Interviewer: The target is a bacterial PAS domain-containing protein.

Target sequence: MDKPPSLGSVSTLPRRSATPASDYRRMVEAVEDYAIFMLDANGVILSWNRGAQRLKAYEADEIIGRHFSIFYPPELLARRWPEHELAVAVQVGKYEEEGWRLRKDGTRFWASVIITRIDGDQGQVLGFVKVTRDLTERQR

Starting minibinder: MEERDEAEEKLLTAMKLYFRAVKNGEYPNPDDDGGFIEYLARKTGMTPDDFVSLLLSIIRLLFRRRR

Modelled complex:
Amino acid sequence: MDKPPSLGSVSTLPRRSATPASDYRRMVEAVEDYAIFMLDANGVILSWNRGAQRLKAYEADEIIGRHFSIFYPPELLARRWPEHELAVAVQVGKYEEEGWRLRKDGTRFWASVIITRIDGDQGQVLGFVKVTRDLTERQR
Amino acid sequence: MEERDEAEEKLLTAMKLYFRAVKNGEYPNPDDDGGFIEYLARKTGMTPDDFVSLLLSIIRLLFRRRR
């Protein structure tokens, strides 16, 4: 019984004491190509991954606790678009679109957005997970 | 019962657990994707490598279906 325990972030086969580094870090970096964050049922931001930081330029400590409508251009705010997106996600379970969003410095980017409803044990809406991909280079 | 449906169910369960942990203040570093992935893998009984692979495949599938 002499197999070393694997690191929690790395899984190795027994005969590889120096197993080819997991592709783990590479896969984590691939996840970071996507902006991923969670919202409570009211649209308040609860989490903020590295991809969201890179895309929208907010640090986690300045954005968690803010309402996600901060990413929307004024014309979409005037139409209550953030509320519309969450209402559809509540009704259908998911919402998908492409549209303009704002970075911290006010610049616009074309986003592909998916919002998924997260339910609690009694079927209540706990909140949402939002996944965003930057498509700006495709718009040009 | 398809493997993909079971994998998606595990992911949803893990996201619910993560959501509760964040709301309860049990996970204080929400911008640390490595720690997030390790936490969720542990809660779903998966290795971190398997979980991050699943998460990435689900994300890519979501965006592929829009094409």

Designer: All structures and binding effects here are computed by a model, not measured.

Interviewer: What does D49E+L56F do to the binder?

Designer: It brings a large predicted loss. In the starting design, our reference, the binder's third helix sets D49 against target Y24 and L56 against target M27, A30 and V31. The variant cannot be placed reliably. Phenylalanine may crowd that helical surface, but neither mutation is isolated.

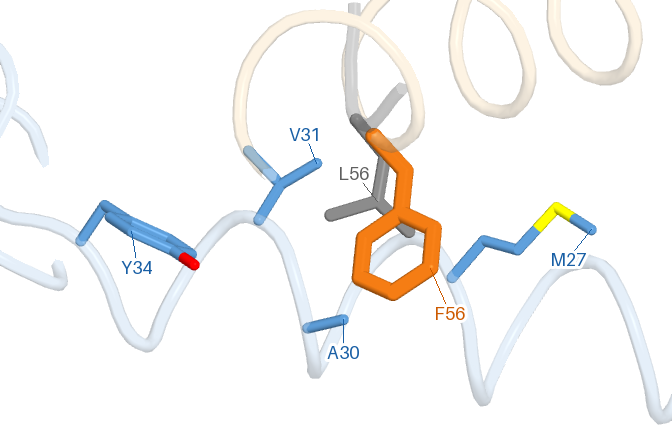
L56F beside target M27, A30, V31 and Y34, with the old side chain gray, the new orange and target residues blue. These views use one predicted model apiece and draw its polar contacts as dashes; some don't hold up in repeat predictions, and the text doesn't count them.

Interviewer: And T13I+N29P+G34E?

Designer: This is predicted to bind better and becomes the reference. Loop residue 34 trades a hydrogen bond with target Y24 for packing against target V28, while binder M15 reaches target M38. Positions 13 and 29 make no lasting contact, so any contribution is probably indirect.

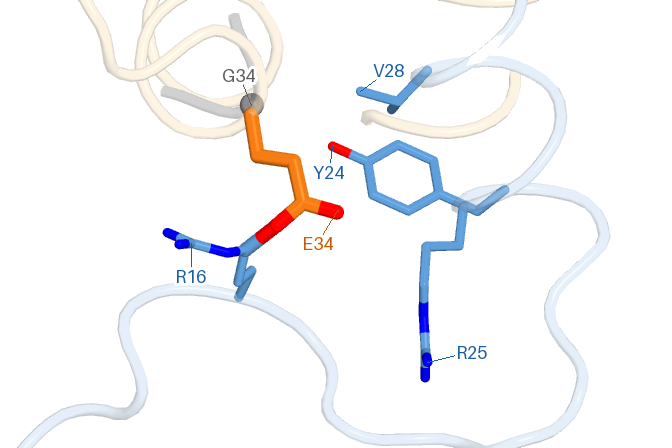
G34E near target Y24, R25 and V28.

Interviewer: How does F19L+L55F compare?

Designer: It is inferior by the score. In the first helix, the smaller L19 reaches target I118 but gives up L39, D40 and L46. F55 adds target I36 to its V31 contact, yet binder V52 loses target V28. Extra bulk may displace neighboring packing.

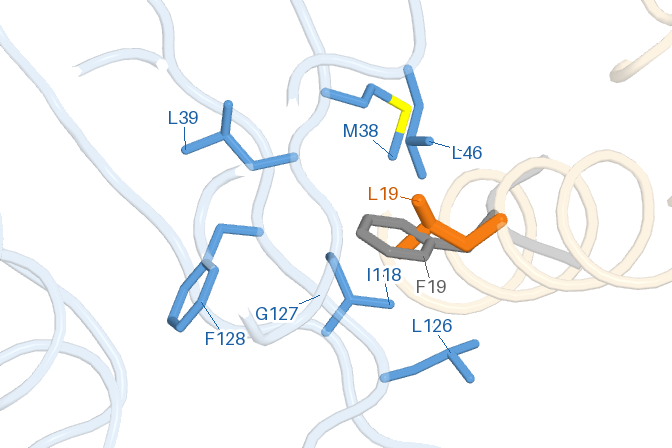
F19L among target M38, L39, L46, I118 and L126.

Interviewer: What about Y18R+E38Y?

Designer: Predicted affinity is much lower, with no dependable docking. Binder Y18 lies against target M38 and S47, while E38, in the second helix, only grazes target Y24. A charge beside methionine may suit poorly, though the new tyrosine could also be responsible.

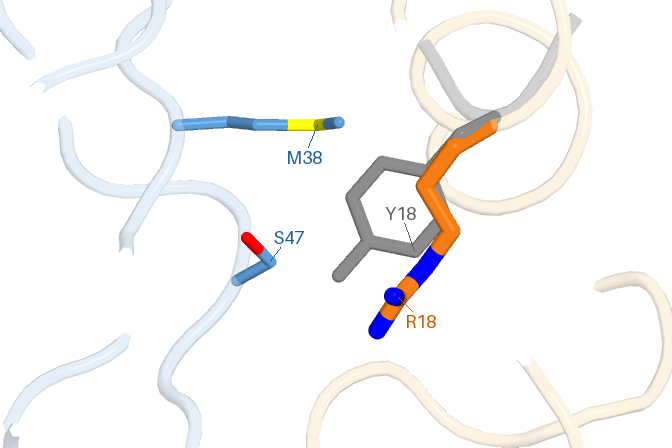
Y18R beside target M38 and S47.

Interviewer: And D33A alone?

Designer: It is predicted to bind worse. This loop aspartate hydrogen-bonds to target N49 and the backbone of R50, whereas alanine only touches target E32. Those bonds apparently outweigh the cost of holding an acid near E32.

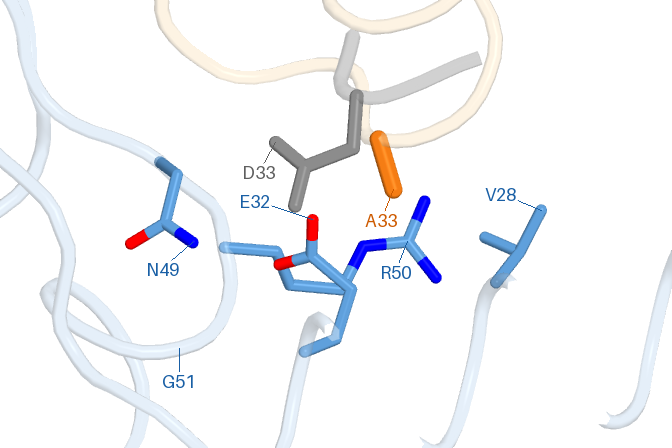
D33A near target E32, N49 and R50.

Interviewer: What happens with R20E+L56F?

Designer: It is predicted to be very damaging, and no trustworthy pose emerges. Binder R20 only brushes target D121 in the reference. Both variants carrying L56F lose their placement, which suggests the ring fits poorly against target M27, A30 and V31.

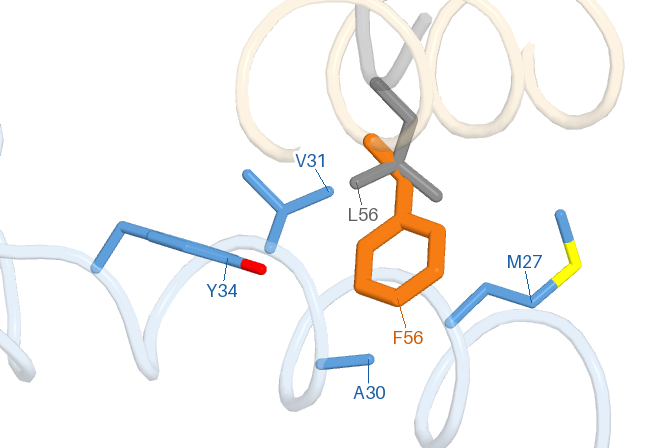
L56F against target M27, A30 and V31.

Interviewer: And F19L+R20E?

Designer: The pair is predicted to be tolerated, scoring about the same, so the reference stays. L19 again trades target L39, D40 and L46 for I118, and E20 puts a like charge near target D121. Unless these effects cancel, this points to L55F and L56F in the earlier losses.

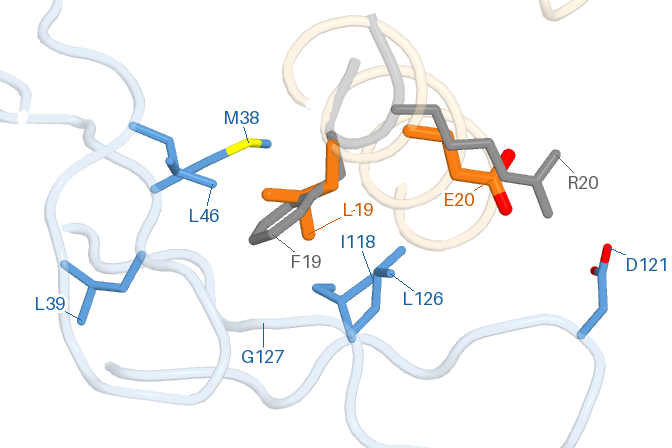
F19L and R20E near target M38, L46, I118 and D121.

Interviewer: What does Y18F+F36M give?

Designer: A predicted gain, and both mutations carry forward. Without the hydroxyl, F18 keeps target M38 and exchanges S47 for L46, a plausibly better nonpolar match. M36 just reaches target S47. Binder R66 also gains a hydrogen bond to the backbone of target E97, so the credit is uncertain.

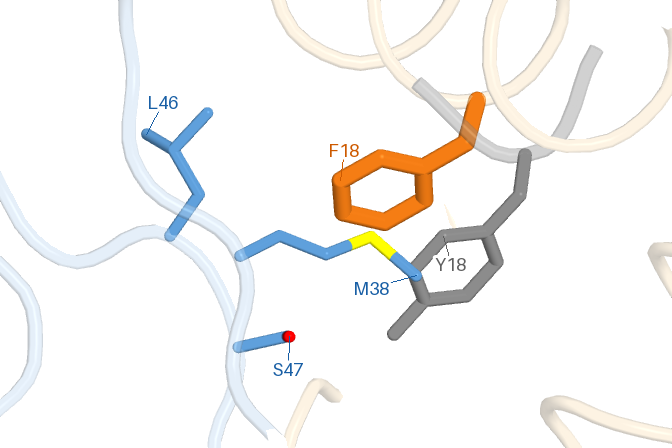
Y18F beside target M38, L46 and S47.

Interviewer: How about F19Y+D49E+I59L?

Designer: It is superior by the score and replaces the reference. Y19 hydrogen-bonds to the backbone of target L126 while keeping much of its packing. E49 adds target T19, and L59 extends from target Y34 to V31 and I36. The binder shifts, with R4 and E8 forming salt bridges to target E96 and K94, respectively. Any of these could help.

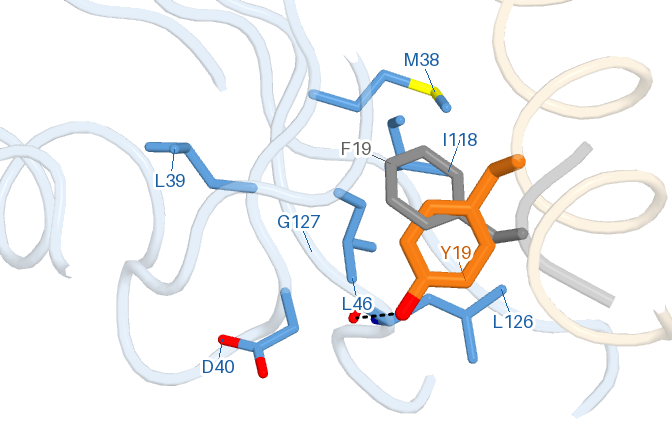
F19Y among target M38, L46, I118 and L126.

Interviewer: And Y19F+E49N+R66E?

Designer: Predicted affinity is lower. F19 cannot make the hydrogen bond to target L126, N49 loses target T19, and reversing the charge at 66 removes a salt bridge with target E96. The pose moves, and the binder's R4 and E8 bridges disappear too.

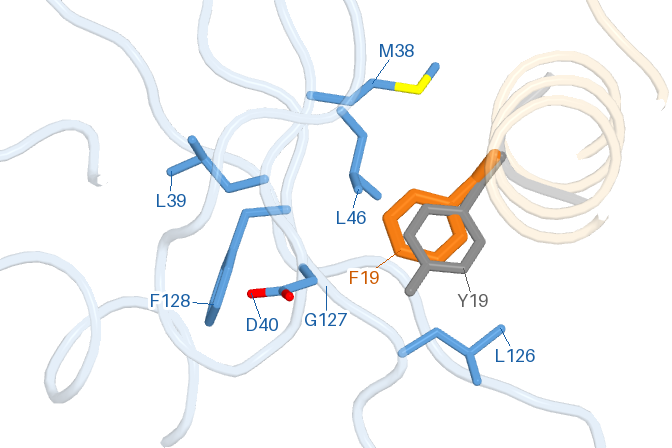
Y19F near target M38, L46 and L126.

Interviewer: What comes of F18G+F63Y?

Designer: A large predicted loss. Glycine leaves little to cover target M38 and generally weakens helices. Binder F63 rests on target Y34, S112, I114, V131 and R133, but in the shifted pose Y63 keeps only R133. Its hydroxyl may suit that largely nonpolar patch poorly, although G18 could drive the movement.

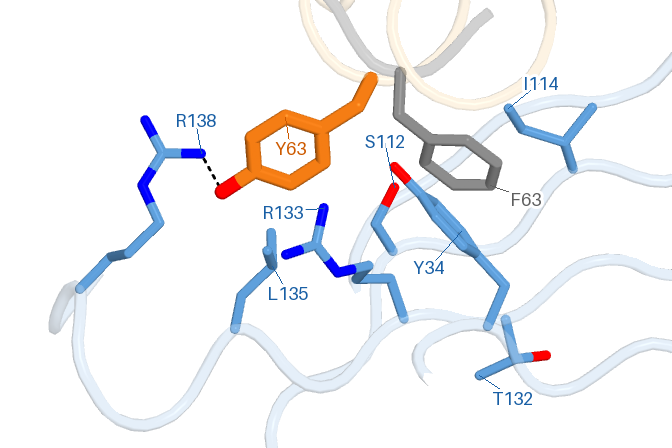
F63Y near target Y34, S112, I114 and R133.

Interviewer: What about D32P?

Designer: It is predicted to be advantageous and joins the reference. Neither side chain holds a stable contact with the target, so contacts don't explain it. Proline may stiffen the binder's loop in a useful shape, or removing a negative charge may help.

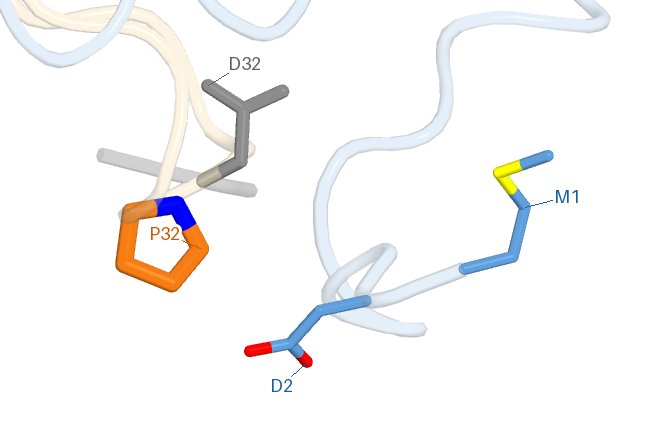
D32P with target M1 and D2.

Interviewer: And L11H+K16R+P32D?

Designer: This is predicted to bind far worse. Binder K16 touches target I118, hydrogen-bonds to the backbone of D119 and pairs with D121; arginine retains only I118. H11 skims target T116, V129 and V131, where leucine skimmed just V131. Undoing the favorable proline probably contributes.

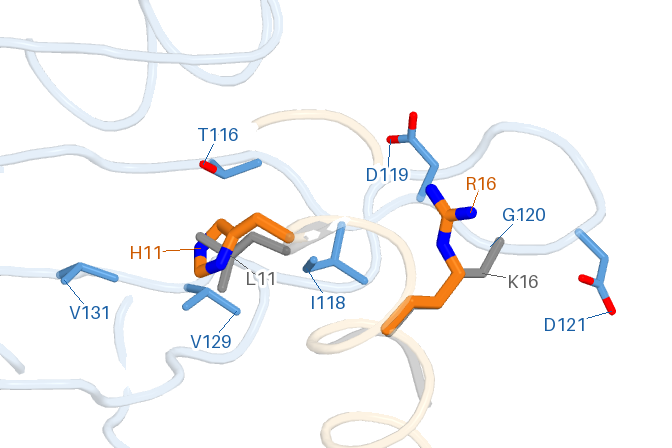
K16R and L11H near target T116, I118, D119, D121 and V131.

Interviewer: How does K16R+P32D+D33A fare?

Designer: It is far inferior by the score. R16 keeps the bond to target D119 but misses the D121 bridge. A33 touches target E32, where D33 now has no regular partner. Binder E38 and S53 lose target Y24 and M27, respectively, perhaps because the altered loop moves their helices.

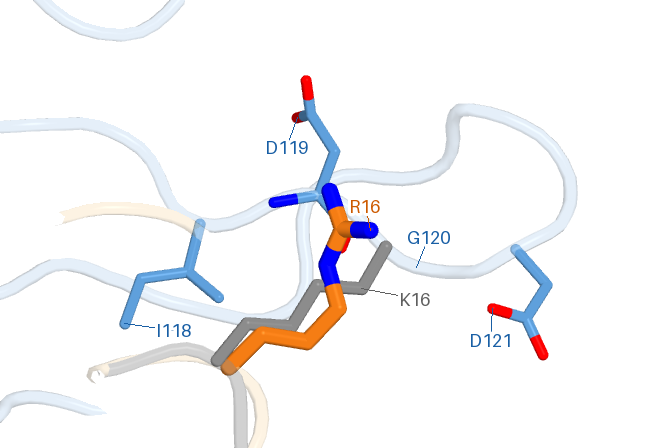
K16R beside target I118, D119 and D121.

Interviewer: And R20E+P32D+D33A?

Designer: Predicted affinity falls sharply. R20 bridges to target D121 in this reference, so glutamate turns attraction into likely repulsion. Binder K16 loses its bond to target D119, and the Y24 and M27 contacts just mentioned vanish again. The loop mutations obscure what R20E itself costs.

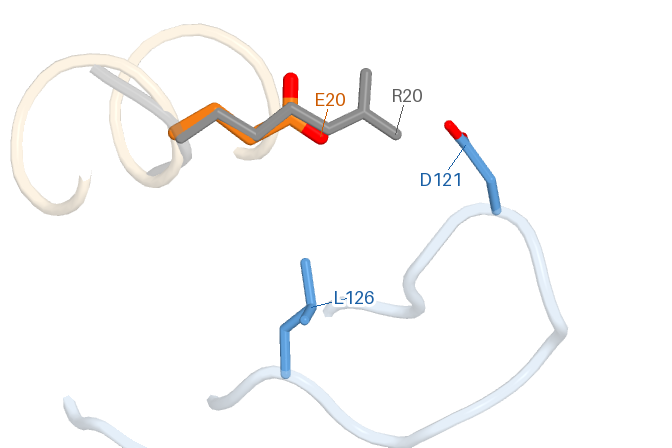
R20E near target D121 and L126.

Interviewer: What does L12R+V22L do?

Designer: It is predicted to bind better, giving a new reference. R12 touches target T116 as leucine did. Binder V22 hardly reached target L46, whereas the longer L22 meets M38, L46 and S47. Fuller coverage is a plausible reason, though the mutations aren't separated.

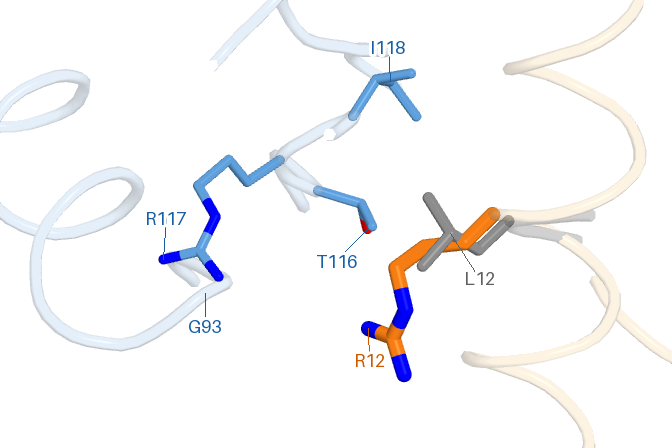
L12R near target T116, R117 and I118.

Interviewer: And Y19L+P32D+D33A?

Designer: It is predicted to be strongly damaging. L19 gains target I118 and G127 but loses L46 and the hydrogen bond to L126. Binder E38 again loses target Y24. Every variant restoring D32 drops steeply, so the loop may matter more than position 19 here.

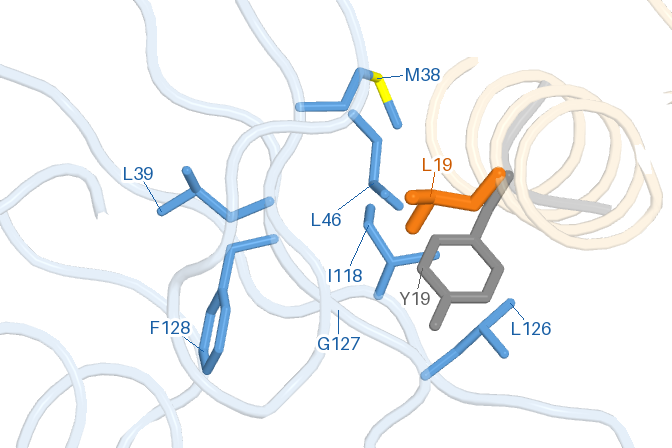
Y19L among target M38, L46, I118 and L126.

Interviewer: What about P48L+E49L+S53D?

Designer: That is a large predicted loss, with no convincing placement. Binder P48 and E49 lie against target Y24, and S53 against target M27. Losing proline could disturb the start of the third helix, and aspartate may be uncomfortable beside methionine.

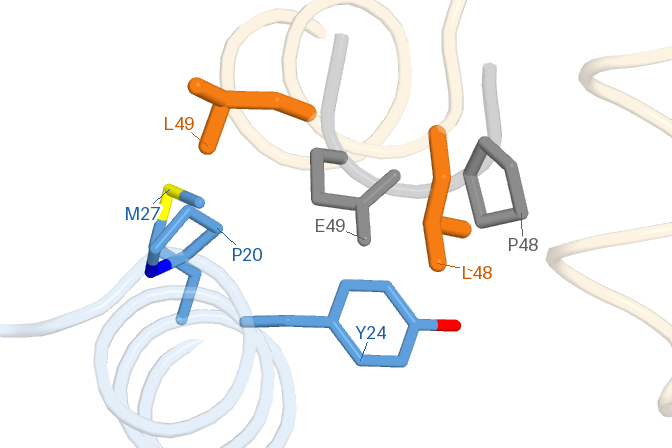
P48L and E49L, laid onto the reference pose, near target P20, Y24 and M27.

Interviewer: And F18H+L22M?

Designer: This is predicted to bind worse, so the reference stands. H18 keeps target M38 but loses S47, while M22 retains all of leucine's partners. The smaller, more polar ring is the likelier cause, though methionine's flexibility could also cost something.

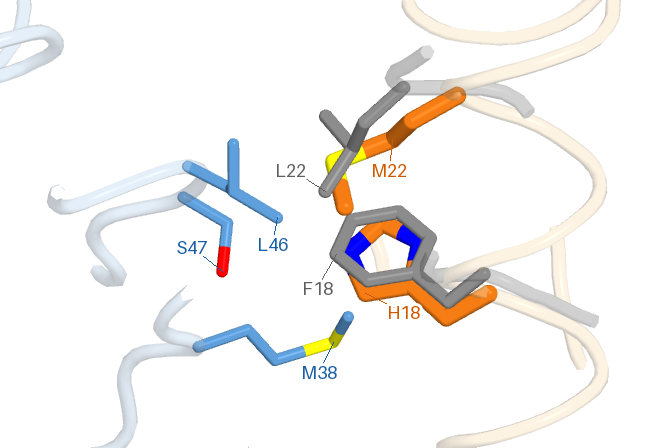
F18H and L22M beside target M38, L46 and S47.

Interviewer: Which design is best overall?

Designer: The reference carrying L12R+T13I+Y18F+F19Y+V22L+N29P+D32P+G34E+F36M+D49E+I59L. It is predicted to bind far better than the start, with a confidently modelled interface.

Final sequence: MEERDEAEEKLRIAMKLFYRALKNGEYPPPDPDEGMIEYLARKTGMTPEDFVSLLLSILRLLFRRRR

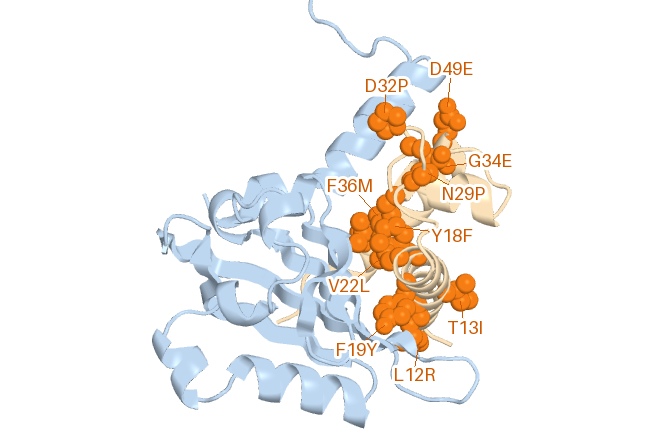
The final complex, with the target pale blue, the binder pale orange and side chains differing from the start as orange spheres.

Interviewer: What does this target want from a binder?

Designer: The predictions favor broad nonpolar coverage with polar contacts around it. On the binder's first helix, that means F18, Y19 and L22 over target M38 and L46, with the tyrosine also bonding to the backbone of target L126. On the third, it means aliphatic V52, L55, L56 and L59 along the target's Y24 to I36 stretch, P48 against target Y24, and F63 against target I114 and V131.

Around these, they favor binder K16 and R20 facing target D121, R4 and R66 facing target E96, and E8 facing target K94. Proline is preferred at binder position 32, despite making no lasting contact.

They argue against restoring D32, against phenylalanine at 55 or 56, and against glycine or a strongly polar residue at 18. Tyrosine at 63 and aspartate at 53 are also suspect. Most mutations came in groups, so the single-mutation evidence is limited to the predicted gain from D32P and the predicted loss from D33A in an earlier reference.